# Shaping a minibinder for a Cupriavidus monooxygenase

The target was an antibiotic biosynthesis monooxygenase from Cupriavidus sp. SK-4. Its binding site combined an exposed strand, a largely hydrophobic surface bordered by helices, and the N-terminal tail.

Target sequence: MGVNAMPGSGTVIMTTDLRIKENEEQAAIGILDALAASSRAEQGCVSYCYYRAKGDKATYFLLEKWEDKAAFARHRESAHLRSGLDALAALWELPPAFKAWIEA

Starting binder, 93 residues: NNRRYYDKTFKIRLELEKDGKTEVYDLVWTVPVEDSVDEDDEDDLKELVDEVAKEGLVMFGYFFPRIADDLKGKKAKAKLSKDKKNLTLKVTV

Predicted structure:
């Protein structure tokens, strides 16, 4: 009753803020590039992008959009996501910060 | 959908007891909370915490795939800090 972690009509939109350990940025970019490429190839992926903060090599922003909860669930269970997040988790300095969104 | 929401940010810690050892995982989550929720009301707050705990376990499985199977089907004991910003989830497998 009062919390809706994935509000809206079924589309999943999620952002994640990441801070990467000093001197691990090149490794993180390699992992994120592979995750983005593999994720974009999944059925139901509307978009999968990441960006680096201007003037800050360690701060990254992920934006992903999936057609529905089922598409996101398949993504969550995929081998490439599990492998990619395992590798990425070794490199982040702070816990990931995430938020769900809806279309305006 | 004409409901109004405000953002509430939790620092969420998962304490996973497995094989006599405790593993610790951390996430930060900004949740949309309906404006009708009164965080000073005991019942409203308990409902909020219960919902965040349920969804939080899903997201811990997402960000930490190695424990996803351990968390499947589990319920957490949830404890919210006095400032309502830090949530600890305890799971025993």

Nothing here was measured: the structures were computed, and every binding outcome was inferred from them. Each mutant was made from, and compared with, the reference, meaning the best binder up to that point.

## The helical face and the strand edge

E55R+Y62K+R66D left predicted binding greatly reduced, with no reliable pose. In the binder's first helix, Glu55 had touched target Ala5, while Tyr62 had packed against target Met14, Phe72, Arg76, Leu81 and Leu85 and hydrogen-bonded to target Glu64. Lysine could not replace that broad ring, and R66D put an acid where the binder had formed a salt bridge with target Asp86. Either could have contributed.

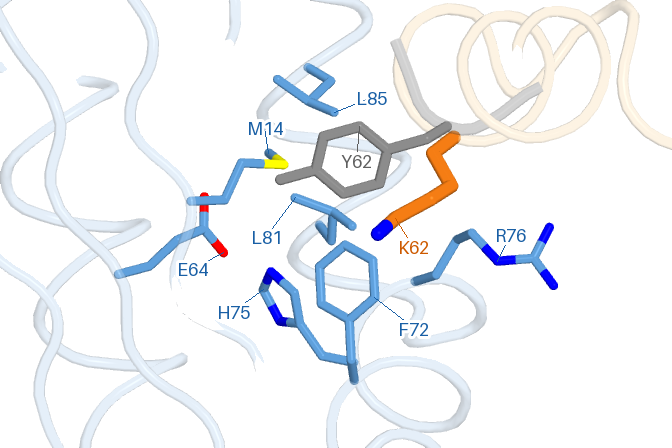
Y62K, overlaid on the earlier design's pose near target Met14, Glu64 and Phe72, with the old side chain gray, the new one orange and target residues blue. In every panel, a dashed line is a polar contact in that particular model; only those that persist from model to model count as bonds in the text.

D7E+W29Y+F63Y increased predicted affinity and became the reference. On the binder's first strand, Glu7 kept the salt bridge to target Lys99 and added packing. On the second, Tyr29 gained a hydrogen bond to the backbone of target Ala5. Helical Tyr63 preserved phenylalanine's contacts with target Thr16, Trp92, Pro96 and Phe98 while hydrogen-bonding to Thr16. All three added something, so none could take sole credit.

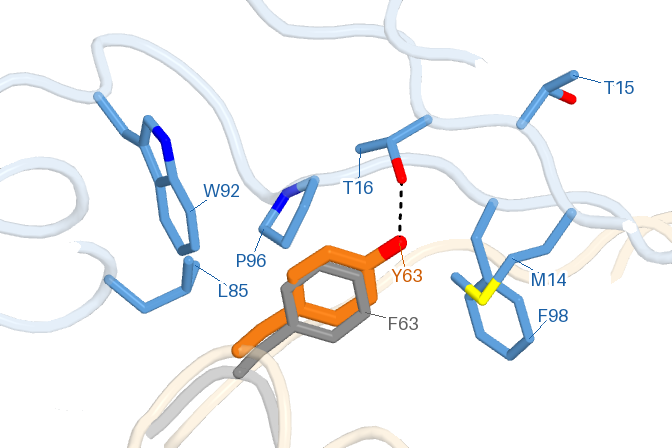
F63Y among target Thr16, Trp92, Pro96 and Phe98.

With E7A+L48S, computed binding fell steeply. Binder Ala7 could no longer pair with target Lys99, and Ser48, in the first helix, lost leucine's packing against target Val3. Shortening both side chains had removed an ionic and a hydrophobic contact together.

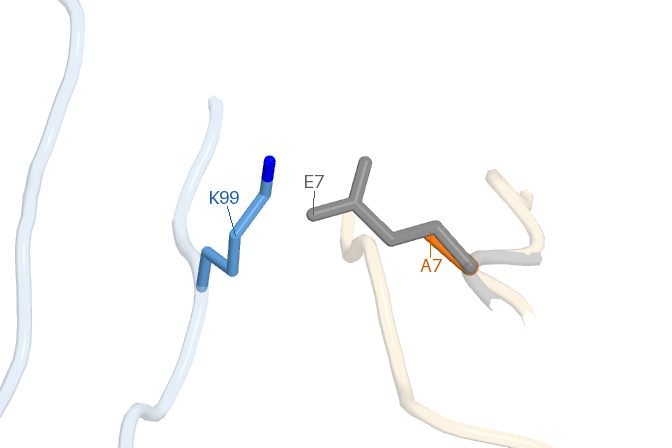
E7A beside target Lys99.

V31I+E55D left predicted binding essentially unchanged. Binder Ile31, on the second strand, lost valine's contact with target Ala5. The shorter Asp55 only grazed target Ala5 and Phe98, whereas glutamate had packed against Ala5 and Met6. These tail contacts seemed dispensable in this reference, which was retained.

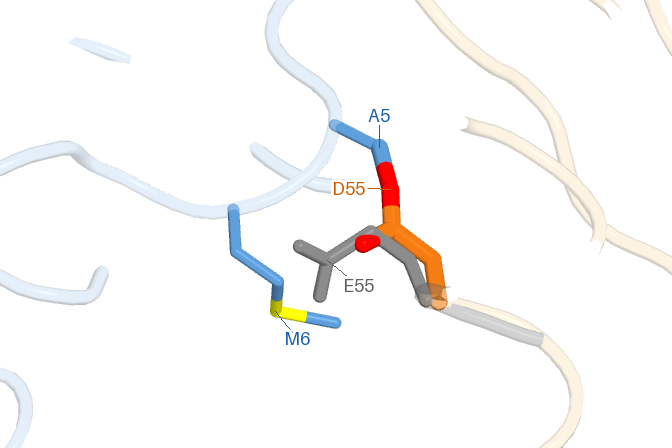
E55D near target Ala5 and Met6.

## The aromatic pair and its surroundings

V31W+E34S+Y63D was predicted to diminish binding severely, and no dependable complex emerged. Binder Val31 and Glu34 had made only modest contact with the target's tail. Aspartate at binder position 63, however, replaced a ring nestled against target Trp92, Pro96 and Phe98. Burying charge is costly, making Y63D a plausible but unisolated cause.

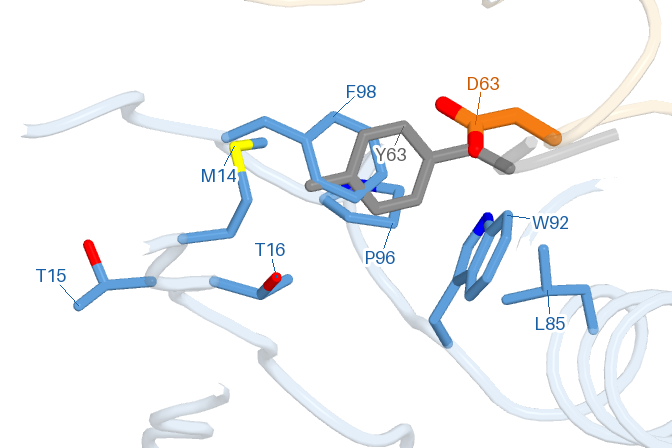
Y63D with target Thr16, Trp92, Pro96 and Phe98.

The modelled interaction got weaker with E34Q+L48F+Y62R. Binder Arg62 formed a salt bridge with target Glu64 and still touched Phe72 and Arg76, but lost tyrosine's packing on target Met14, His75 and Leu81. Binder Gln34 and Phe48 merely brushed the tail. The new charge pair apparently did not repay the lost packing.

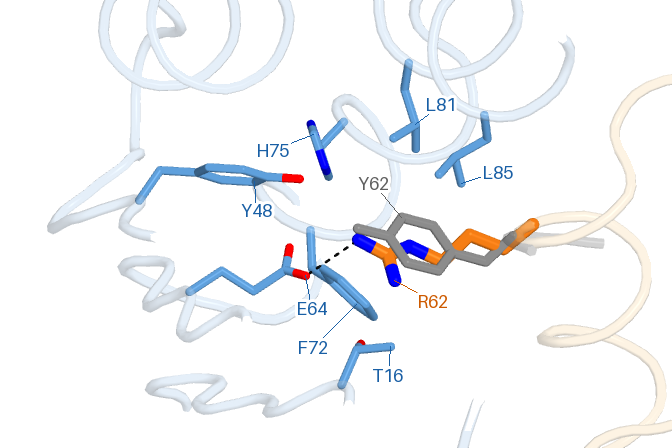
Y62R near target Glu64, Phe72, His75 and Leu81.

E7D+E47K+Y63F made no appreciable difference to computed binding, and the reference stayed. Binder Asp7 still paired with target Lys99, while helical Lys47 gave up only a faint tail contact. Binder Phe63 kept the ring's packing without the hydrogen bond to target Thr16, suggesting that the ring mattered more than its hydroxyl.

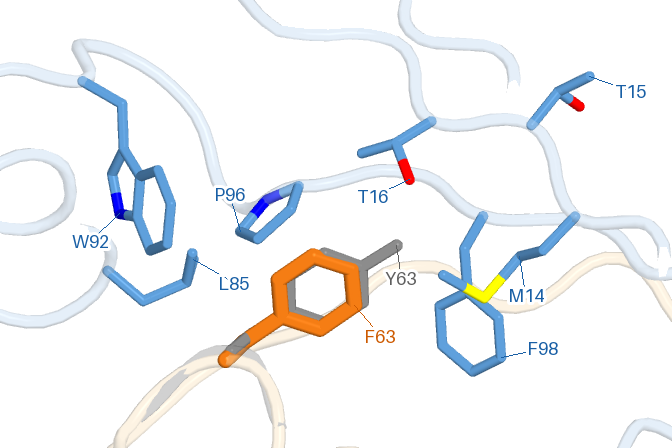
Y63F beside target Thr16, Trp92 and Phe98.

Predicted affinity decreased with T30E+V31W+E51F, despite new contacts. On the binder's second strand, Glu30 added a salt bridge to target Lys99 and backbone pairing with Ala100. Binder Trp31 spread beyond target Ala5 to Met6, Phe98 and Ala100, and helical Phe51 reached Ala5 as well as Val3. Meanwhile, binder Leu27 left target Phe98 and binder Tyr29 lost its hydrogen bond, but the contacts did not clearly explain the decline.

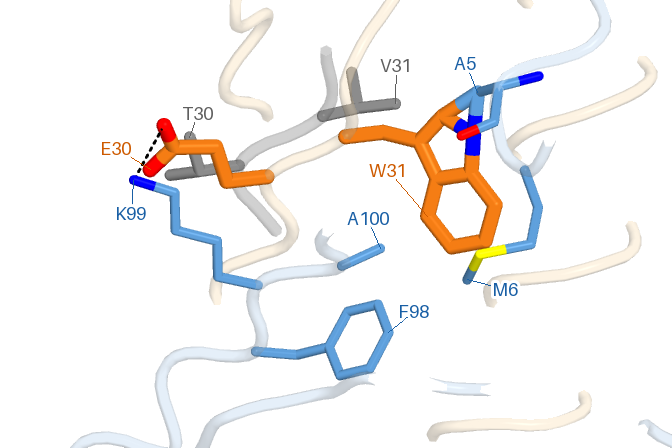
T30E+V31W with target Ala5, Met6, Phe98, Lys99 and Ala100.

Computed binding also went down with E51D+V58A+Y63W, all in the first helix. Binder Asp51 scarcely reached target Val3, and Ala58 lost valine's packing on target Arg76. The larger Trp63 reached target Leu18 and Leu85 but gave up Phe98 and the Thr16 hydrogen bond. Tryptophan may have fitted less well, although the two shortened side chains confounded the comparison.

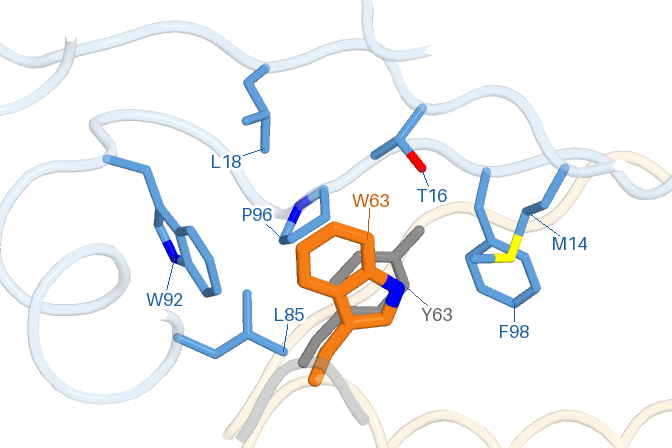
Y63W among target Thr16, Leu18, Leu85, Trp92 and Phe98.

## The paired strand and nearby side chains

Y29K+E51M reduced predicted binding. Binder Lys29 still lay against target Phe98 but lost tyrosine's packing and hydrogen bond at target Ala5. Binder Met51 made no lasting contact where glutamate had touched target Val3, and binder Val31 and Leu48 also disengaged. This broad retreat from the tail, without replacement contacts there, may have been the cost.

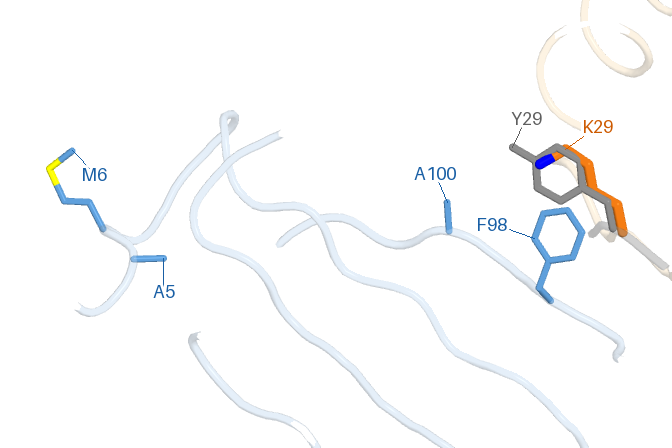
Y29K near target Ala5, Met6 and Phe98.

E7Q+Y63L+F64Y weakened the modelled interaction drastically, leaving the pose uncertain. Binder Gln7 lacked the charge that had paired with target Lys99, and Leu63, though hydrophobic, lacked a flat aromatic face. F64Y added a hydroxyl to a loop residue that had rested on target Trp92 and Pro96. Their separate effects could not be resolved.

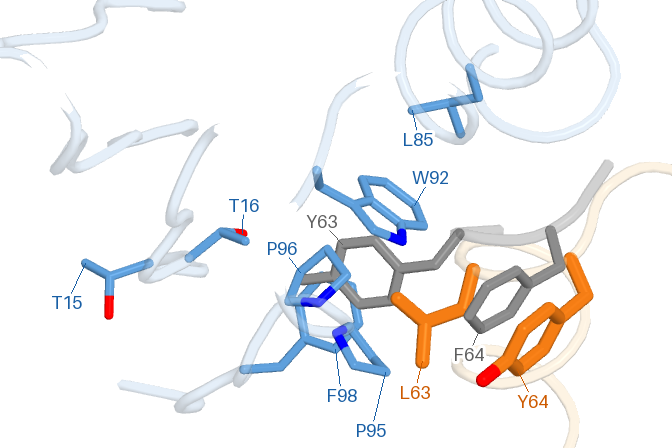
Y63L+F64Y beside target Thr16, Trp92, Pro96 and Phe98.

Predicted affinity dropped sharply for D26E+E47D+Y63N, again without a credible pose. Binder Asp26 had touched target Pro95, and Glu47 had skimmed the tail; both replacements conserved charge. The more radical Y63N put a small polar amide in the ring's hydrophobic surroundings, making it the likeliest contributor.

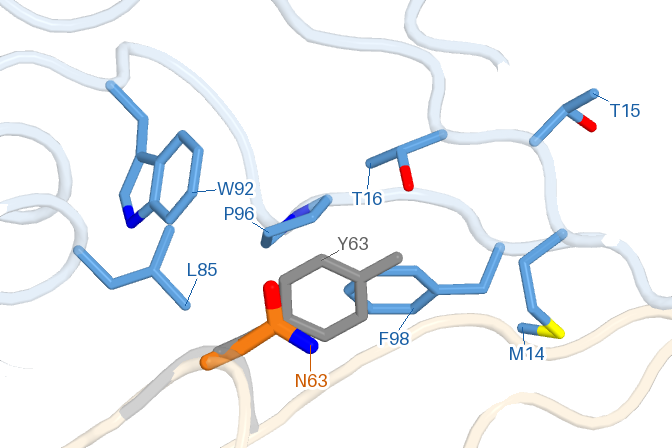
Y63N among target Thr16, Trp92, Pro96 and Phe98.

L27F+V28T+E51L brought a large fall in computed binding. Like their predecessors, binder Phe27 packed on target Phe98, and Thr28 touched target Ala97 and paired with the backbone of Pro96 and Phe98. Binder Leu51 extended its tail contacts from Val3 to Asn4 and Ala5. Although binder Tyr29 lost its hydrogen bond, the contacts left so large a decline unexplained.

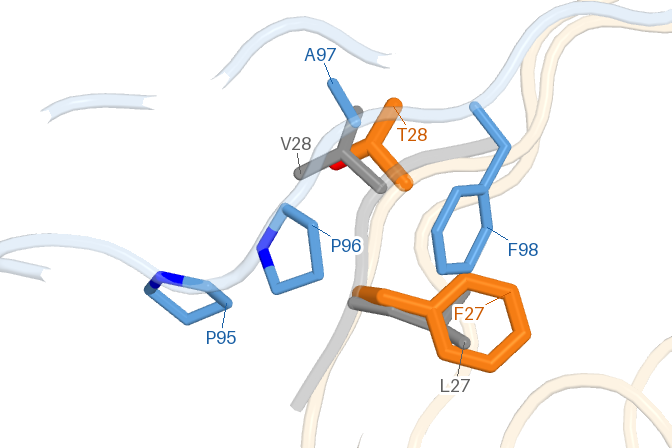
L27F+V28T alongside target Pro95, Pro96, Ala97 and Phe98.

## The loop and its flanking helices

K11P+F64Y was predicted to boost binding and became the new reference. Neither lysine nor proline at position 11, in the binder's first strand, held a target contact. Binder Tyr64 stayed on target Trp92 but exchanged Pro96 for Ala89. The tail contacts also rearranged: binder Glu55 now hydrogen-bonded to the target backbone from Gly2 to Ala5, while Tyr29's hydrogen bond and the packing by Val31 and Leu48 disappeared. Either mutation might have encouraged this arrangement.

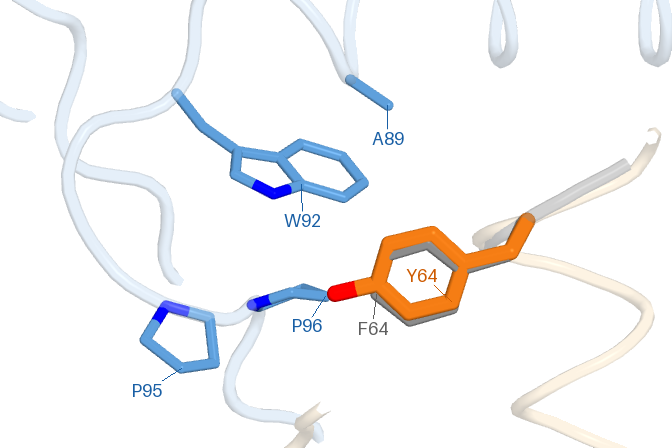
F64Y near target Ala89, Trp92 and Pro96.

Against this reference, E55Q+M59V+Y63W greatly reduced predicted binding. Binder Gln55 lost glutamate's hold on the tail backbone. Shorter, branched Val59 retained target Phe98 but could not match methionine's reach to target Met14 and Phe72. Binder Trp63 again traded Phe98 and the Thr16 hydrogen bond for target Leu18 and Leu85. The damage may therefore have been shared between the tail and the hydrophobic center.

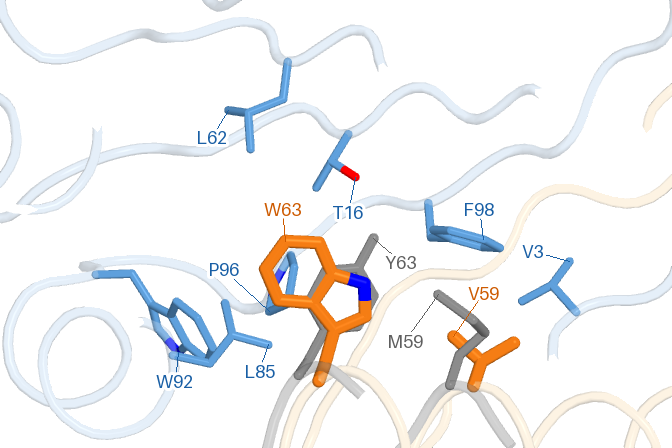
Y63W+M59V with target Thr16, Leu85, Trp92 and Phe98.

The modelled interaction became much weaker with P65M+D69E, both in the binder's second helix. Met65 kept proline's contacts with target Arg82 and Asp86 but lost Leu85. Binder Glu69, despite retaining aspartate's charge, lost the salt bridge to Arg82. The pose shifted and Glu55's tail contacts were disrupted, suggesting that proline's rigidity or aspartate's shorter reach had helped position the binder.

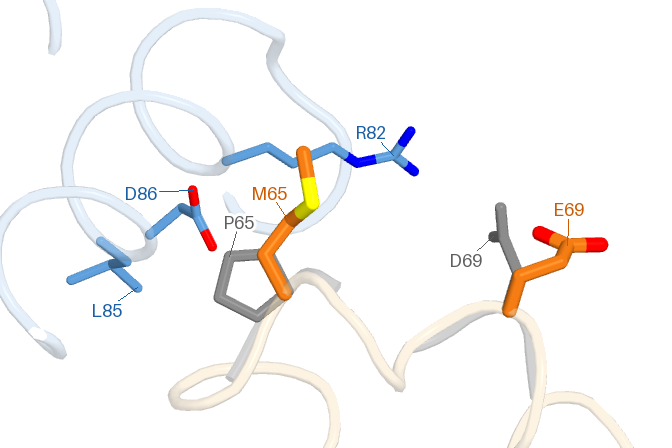
P65M+D69E facing target Arg82, Leu85 and Asp86.

For Y29Q+Y62W, predicted affinity decreased substantially. Binder Gln29 still touched target Phe98. Binder Trp62 preserved tyrosine's packing partners but lost its hydrogen bonds to target Glu64 and His75, and binder Glu55 again lost tail contacts. Packing alone may have been insufficient at position 62, though removing the ring at 29 could also have mattered.

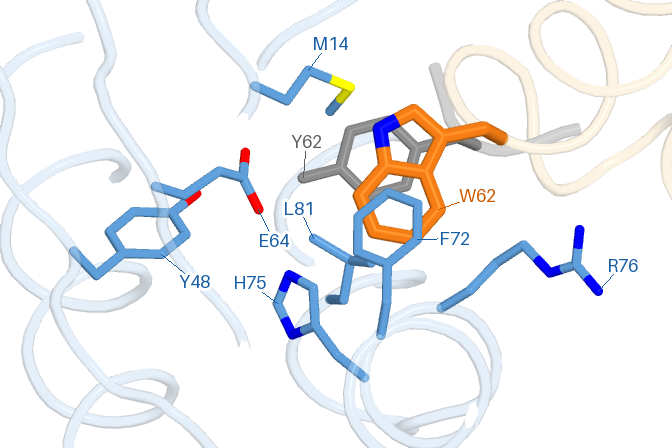
Y62W among target Met14, Glu64, Phe72, His75 and Leu81.

## The whole interface

The best design carried D7E+K11P+W29Y+F63Y+F64Y. Its predicted binding was greatly improved over the start, and its interface was modelled with confidence.

Final binder: NNRRYYEKTFPIRLELEKDGKTEVYDLVYTVPVEDSVDEDDEDDLKELVDEVAKEGLVMFGYYYPRIADDLKGKKAKAKLSKDKKNLTLKVTV

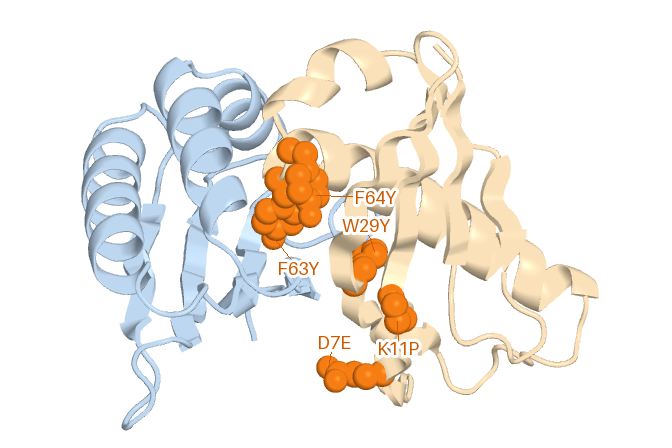
The final complex, with the target pale blue, the binder pale orange and side chains that differ from the start as orange spheres.

Because mutations came in groups, the preferences at individual positions remained inferences. The predictions favored a binder whose Val28 and Thr30 paired backbones with target Pro96 and Phe98, supported by Leu27 and Tyr29 against Phe98. At the center, they favored Met59 reaching target Met14 and Phe72, Tyr62 combining packing with hydrogen bonds to target Glu64 and His75, and tyrosine or phenylalanine at binder position 63. Binder Tyr64 covered target Ala89 and Trp92, with Pro65 against target Leu85.

Around the rim, the predictions favored binder acids: aspartate or glutamate at 7 for target Lys99, Asp69 for target Arg82 and, in the final arrangement, Glu55 for the tail backbone. They argued against replacing Tyr62 with a basic residue or tryptophan, putting a nonaromatic residue or tryptophan at 63, removing the charge at 7, or adding bulk near the tail simply to gain contacts.